Client: Which residue stands out at this site on the target, a bacterial head decoration protein?

Consultant: A phenylalanine on one of its strands, with the minibinder's helix resting against it. All structures and outcomes here are computed, not measured.

Client: Here is the target: MSINLGITKLTDIEPYNDIFPGLHPTMEVSEIVILSGQNLKRGACLGQINAEANPNNGKYTLWDEDSTDGSEVICGILGCDVDATIADGKGFMYVHGEFLKSGLSAGHEIIPGVYNNGSIVIKEDK

And the starting binder: SPNRFPVDVHPRIRKGPDGKEVPSYYVEMRPPEGPDEYFDMDAPDFQRDMLEAMEEARRVAEEERRRRQQ

A model of the two together, with the target as the first chain:
């Protein structure tokens, strides 16, 4: 493999609203529905409501470790602001990747670590 | 998954409202069919533009699958 693929090196700059470490692998995005009653910003950690009897089954909400509806398990990082205050909102999320804690939000204090069977890695800022 | 699309997130430098250089990002989305697309994360229409592109990429991928089954 040639090292001269024309890829520009990441310059050292001070991040602003940075949720990504420097060099990181290709990620994937998925379309999602954010449950009404929330106004979420890019970088919100998301859990999915996962219960067939729940009328909101399949919708996403802010990750909160005290939840009991499935959203206590992180499954993605919100990729755009979504104002779902009045009604469900469409958005997209990163379904795997490496992220900096300082750019993320959740319903609780986020502890850096490896989540979701290795697909989501949350790192301390440097 | 048929609704997952590979992306790369690229850092870049932009000018903020006070004229100072600040870090930002743009998203490169590579659909299986058609040209790569690029989205400014700080653009006011970023959400809408990303979602429209993802919906179009899904539609095109479905059409290609149907065509291949003929």
């Amino acid at each position: 493999m040639s090292i001269n693929l024309g890829i520009t090196k990441l310059t050292d700059i001070e991040p602003y609203n940075d949720i990504f470490p420097g060099l990181h692998p290709t990620m994937e995005v998925s379309e999602i529905v954010i449950l009404s009653g929330q106004n979420l910003k890019r970088g919100a950690c998301l859990g999915q409501i996962n219960a067939e009897a729940n009328p909101n089954n399949g919708k996403y909400t802010l990750w909160d470790e005290d939840s009991t509806d499935g959203s206590e398990v992180i499954c993605g990082i919100l990729g755009c602001d979504v104002d779902a205050t009045i009604a469900d909102g469409k958005g997209f999320m990163y379904v795997h990747g490496e992220f900096l804690k300082s750019g993320l939000s959740a319903g609780h204090e986020i502890i850096p670590g490896v989540y979701n069977n290795g697909s989501i890695v949350i790192k301390e800022d440097k | 998954s048929p609704n997952r699309f590979p992306v790369d997130v690229h850092p870049r430098i932009r000018k903020g409202p006070d004229g100072k250089e600040v870090p930002s990002y743009y998203v490169e989305m590579r659909p299986p069919e058609g040209p790569d697309e690029y989205f400014d994360m700080d653009a006011p229409d970023f959400q809408r533009d990303m979602l429209e592109a993802m919906e179009e990429a899904r539609r095109v991928a479905e059409e290609e699958r149907r065509r291949r089954q003929q």

How do they meet?

Consultant: That phenylalanine is target F92, touched by binder F46, M50 and M54. The binder's first strand also pairs with target M27 and V29 through backbone hydrogen bonds.

Client: In the first trial, what's the binding outcome of P6L with Y25L? Binder P6 grazes target T26, M27 and E28, while Y25 hydrogen-bonds to target D18 and lies against D18 and F20.

Consultant: No meaningful shift is predicted, so the start remains the working design. L6 meets target T26 and L25 meets N17. A backbone bond to target E31 appears and a salt bridge to K90 disappears, so gains and losses may cancel.

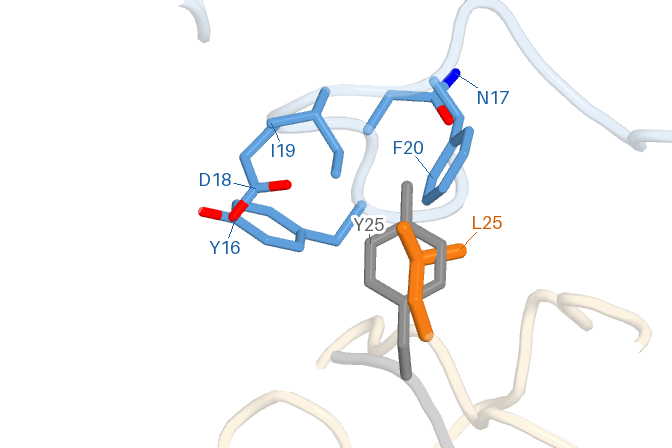
Y25L near target N17, D18 and F20, with the old side chain gray, the new one orange and target residues blue. Dashes in these pictures mark polar contacts in a single prediction; only those that persist from model to model count as bonds in the text.

Client: What's the likely effect of R30Q with M50F? R30 only brushes target T26, and M50 rests on target F92.

Consultant: Likely a large loss in binding, with no reliable pose. A rigid ring may fit against target F92 less well than flexible methionine, though R30Q could also be responsible.

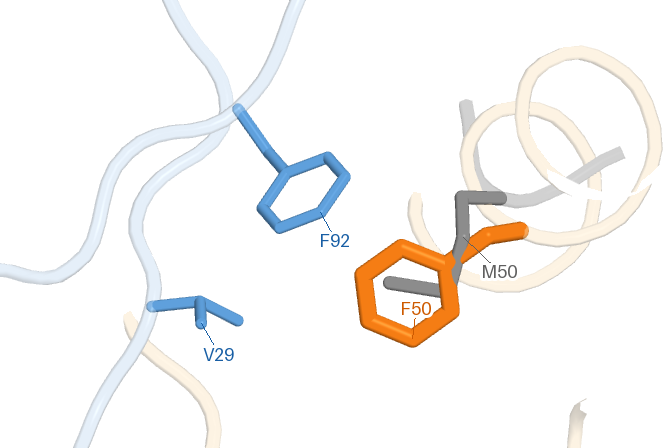
M50F beside target V29 and F92.

Client: Are P11A and P23Y likely to be harmful? P11 has no lasting target contact, and P23 touches target Y16.

Consultant: Yes, likely very harmful: the complex can't be placed with confidence. Losing both prolines might loosen the binder's strands, but that is conjecture.

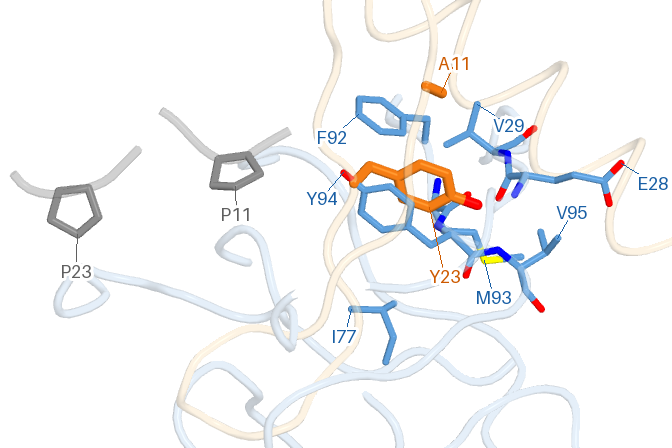
P23Y and P11A overlaid on the earlier pose, with target F92, Y94 and V95.

Client: Suppose I introduce R4Y and V9T. R4 lies against target E28 and V95, and V9 against target F20, M27 and Y94. What happens?

Consultant: Predicted binding decreases, and the binder sits differently. Y4 meets target P25, while T9 merely skims target I3. Threonine's hydroxyl may suit valine's greasy niche poorly.

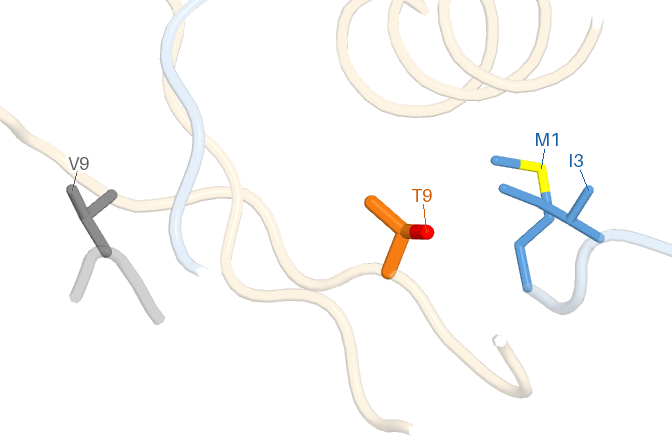
V9T near target M1 and I3, with the old binder overlaid on the new pose.

Client: What's the outcome of R4Q with P11W? Again, R4 touches target E28 and V95, and P11 has no regular partner.

Consultant: A large predicted reduction, without a trustworthy pose. Arginine's charge may matter beside acidic target E28, but both of its replacements come with a second change.

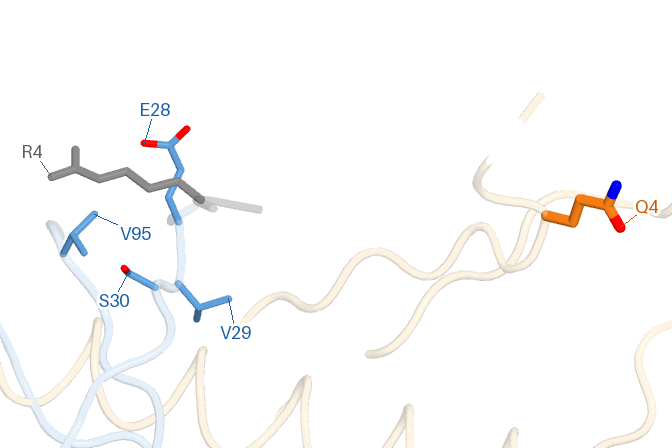
R4Q overlaid on the earlier pose, near target E28 and V95.

Client: What's the likely effect of V7I with D42F? V7 bonds to target M27's backbone and nestles among M27, V29 and Y94. Binder D42 forms a salt bridge with target R42.

Consultant: Likely a loss, in a different pose. I7 loses steady contact, while F42 lies against target R42 and bonds to it through the backbone. The missing charge pair or crowding at position 7 could be to blame.

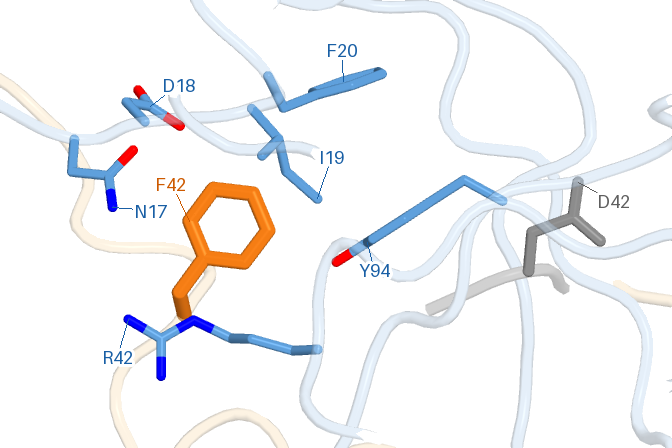
D42F near target R42 and F20, with the old binder overlaid on the new pose.

Client: Are I13L and E55Y likely to hurt? Binder I13 grazes the target's own I13. E55 has a backbone bond to target E31, sits near its like charge, and forms a salt bridge with target K90.

Consultant: Yes, likely harmful. The binder docks differently, L13 has no stable contact, and Y55 only skims target E31 and K90. A bulky ring may fit this charged spot poorly.

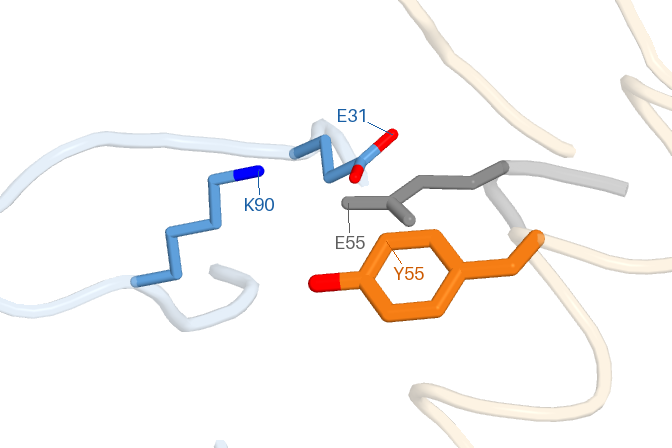
E55Y beside target E31 and K90.

Client: Say I introduce P6E and L51F. P6 brushes target T26 through E28, and L51 rests on target K90 and G91. What happens?

Consultant: Modelled binding decreases. In an altered pose, E6 has no steady partner and F51 meets target C80 and F92. The ring may be too large for leucine's place.

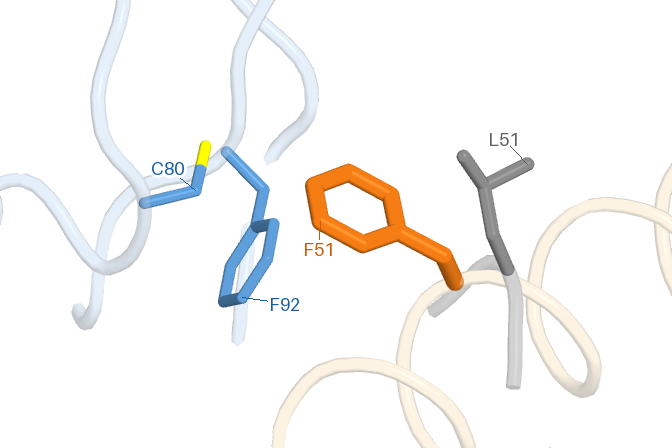
L51F near target C80 and F92, with the old binder overlaid on the new pose.

Client: What's the outcome of V9I with Y25D? Both old residues touch target F20, with V9 also on M27 and Y94, and Y25 bonded to D18.

Consultant: A steep predicted reduction, and no dependable pose. Aspartate would bring negative charge toward target D18, and isoleucine might crowd its niche. Either could explain it.

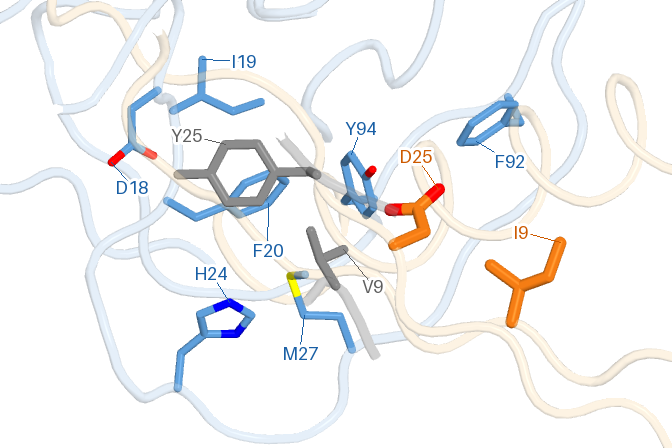
Y25D and V9I overlaid on the earlier pose, near target D18, F20, M27 and Y94.

Client: What's the likely effect of F46V with E55W? F46 covers target C80 and F92, and E55 sits between target E31 and K90.

Consultant: Likely a loss, with the binder reoriented. W55 hydrogen-bonds to target E31, but V46 makes no lasting contact. Valine is probably too short to cover that hydrophobic patch, and another ring at 55 may contribute.

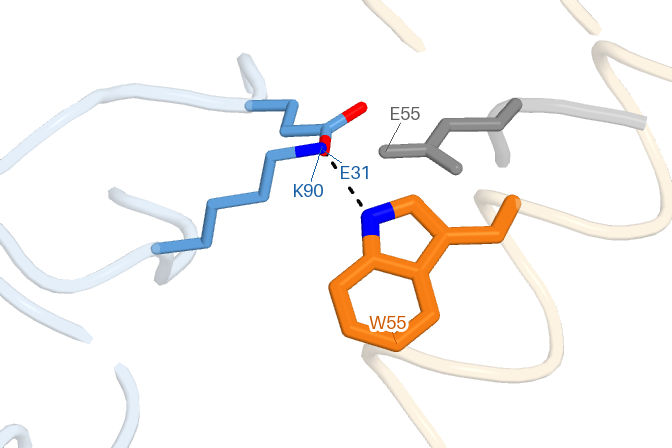
E55W beside target E31 and K90.

Client: Are P6E and Y25W likely to be harmful? P6 skims the target around T26, and Y25 contacts target D18 and F20.

Consultant: No, likely beneficial, and this becomes the working design. E6 rests on target T26, W25 covers D18 and F20, and binder D8 gains a bond to T26's backbone, though binder P23 leaves target Y16. The broader ring may help, but P6E, seen earlier with L51F, could share the credit.

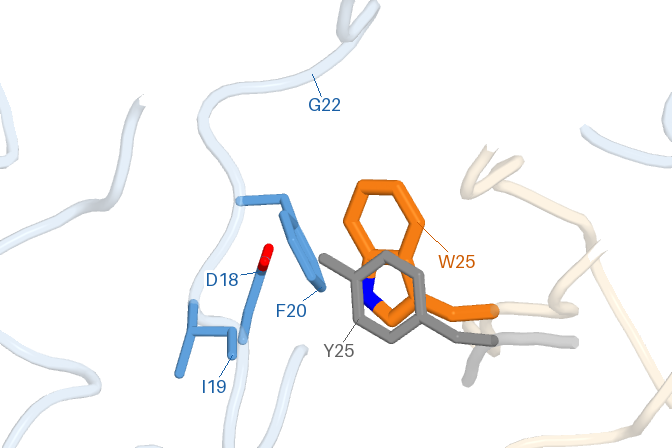
Y25W beside target D18 and F20.

Client: On that design, I introduce F5L and Q47L. F5 pairs with target V29's backbone, while Q47 touches target C80 and hydrogen-bonds to K90's backbone. What happens?

Consultant: Predicted binding falls sharply, leaving no convincing pose. Leucine's side chain can't hydrogen-bond, which may matter at 47, although F5L could also unsettle the paired strand.

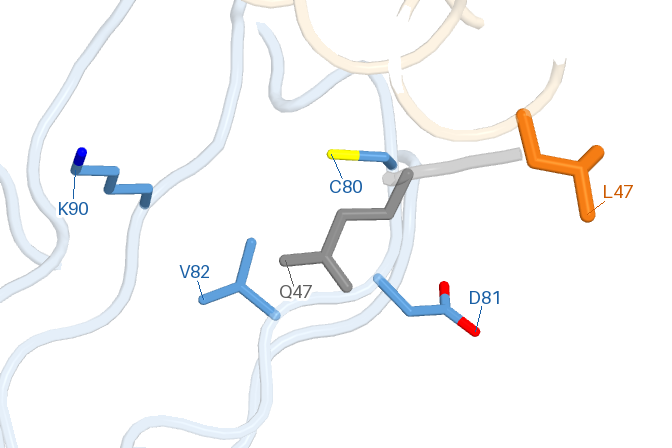
Q47L overlaid on the earlier pose, near target C80 and K90.

Client: What's the outcome of Q47R with E55M? Q47 contacts target C80 and K90, and E55 pairs with K90's charge while sitting close to target E31.

Consultant: A predicted improvement, giving a new working design. R47 keeps both of glutamine's contacts, and M55 just brushes target E31. The pose shifts: W25 leaves target D18 and F20, and binder D8 loses its bond to T26's backbone. Slim, neutral methionine may relieve repulsion without the bulk of the earlier rings, but neither change is isolated.

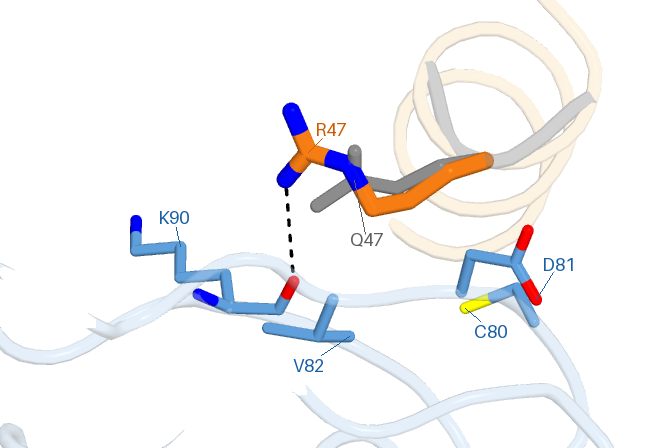
Q47R near target C80, D81 and K90, with the old binder overlaid on the new pose.

Client: What's the likely effect of R12N with E56Q? R12 grazes target L10 and I13, and E56 has no steady contact.

Consultant: Likely no real change, so neither is kept. Both new residues lack regular partners, suggesting these positions are peripheral. The pose shifts, and binder V9 gains a backbone bond to target H24.

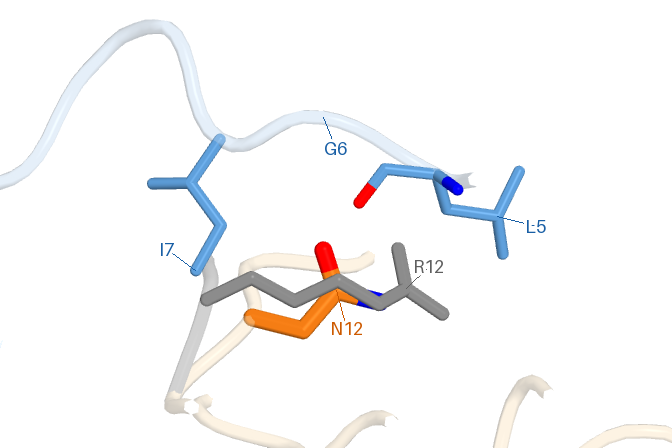
R12N near target L5, G6 and I7, with the old binder overlaid on the new pose.

Client: Are G34A and E52Q likely to hurt? Neither old residue consistently touches the target.

Consultant: Yes, likely very harmful, with no credible pose. Contacts don't explain it; perhaps the binder's loop needs glycine's flexibility.

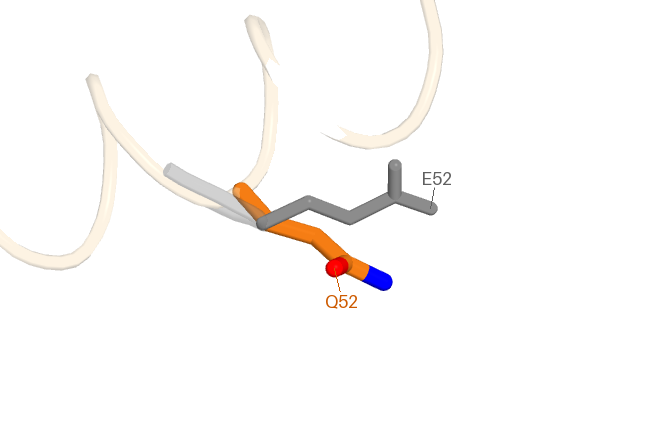
E52Q overlaid on the earlier pose, with no target residue close enough to draw.

Client: Suppose I introduce E37Y and V60A, where again neither old residue has a steady contact. What happens?

Consultant: Predicted binding stays put, as does the working design. Neither new residue engages the target. In a shifted pose, binder M50 gains target V29 while binder R30 loses a hydrogen bond to target T26, possibly an even trade.

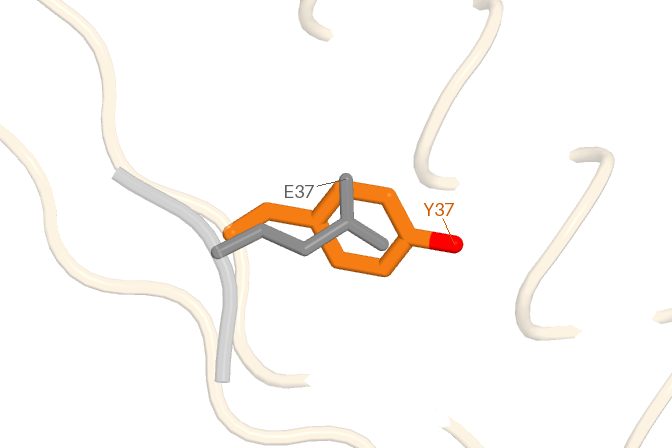
E37Y with the old binder overlaid on the new pose and no target residue close enough to draw.

Client: What's the outcome of V7I with W25Y? V7 sits among target M27, V29 and Y94, and W25 now only brushes target N17.

Consultant: A large predicted reduction. I7 keeps valine's contacts, and Y25 hydrogen-bonds along target Y16, N17 and D18, yet the pose shifts and binder V9 loses target Y94. Extra bonds guarantee nothing. Both trials with V7I fare worse, hinting at crowding without proving it.

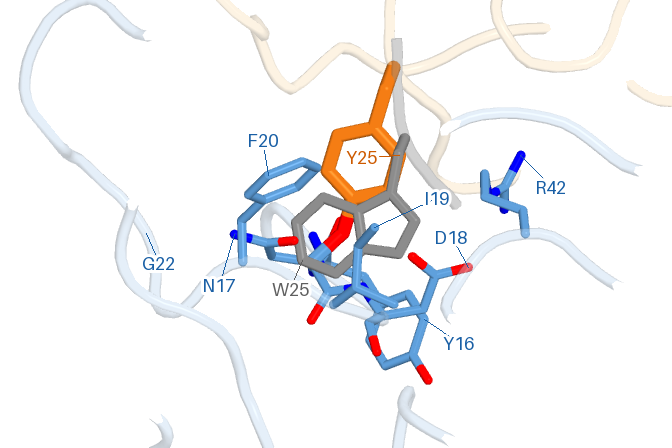
W25Y beside target Y16, N17 and D18.

Client: What's the likely effect of P11Y with V27L? P11 has no lasting contact, and V27 skims target Y94.

Consultant: Likely no real change, so neither carries forward. As the pose shifts, Y11 lies against target P15 and Y16 and bonds to the backbone of E14 and Y16, while L27 reaches target F92 and Y94. Why that brings no gain is unclear, but proline at 11 appears replaceable.

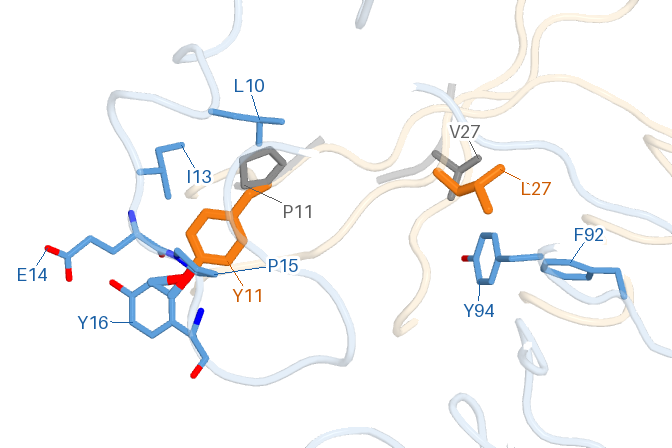
P11Y and V27L near target E14, P15, Y16, F92 and Y94, with the old binder overlaid on the new pose.

Client: Are D40E and V60T likely to be harmful? Neither old residue has a regular target partner.

Consultant: Yes, likely very harmful, and no reliable pose emerges. The contacts offer no explanation, though the binder's own fold might be affected.

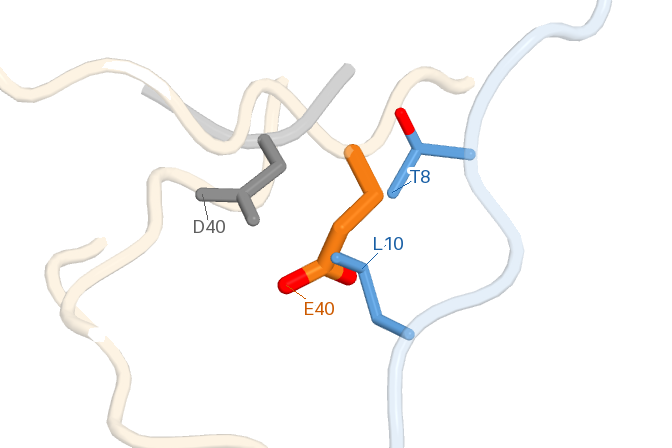
D40E overlaid on the earlier pose, near target T8 and L10.

Client: Which design is best overall?

Consultant: The one carrying P6E, Y25W, Q47R and E55M, predicted to bind better than the start, with a confidently modelled interface.

Its sequence is: SPNRFEVDVHPRIRKGPDGKEVPSWYVEMRPPEGPDEYFDMDAPDFRRDMLEAMMEARRVAEEERRRRQQ

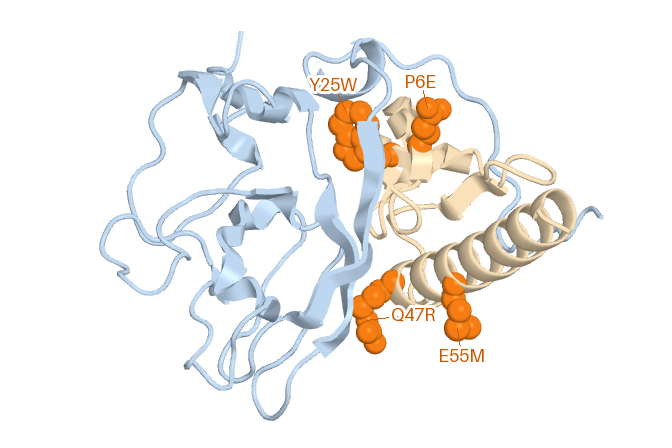
The final complex, with the target pale blue, the binder pale orange and the changed side chains as orange spheres.

Client: So what does this target want?

Consultant: The predictions favor a paired strand beside a hydrophobic helix face. On the strand, binder F5 and V7 bond to the backbone of target V29 and M27, with compact valines at 7 and 9 against M27 and Y94. Binder R4 lies on target E28 and V95, and E6, D8 and R30 gather around target T26.

On the helix, they favor F46, M50 and M54 around target F92, with L51 on K90 and G91. Position 47 suits a long hydrogen-bond donor reaching target K90's backbone. Near target E31, they favor R58 for a salt bridge and a flexible, neutral residue at 55. Tryptophan stays at 25, though it ends with little contact.

Changes come in pairs, so individual blame is uncertain, but the predictions argue against rings at 50, 51 or 55, shrinking F46, replacing R4 or either strand valine, and aspartate at 25. Even positions without target contacts aren't automatically safe to change.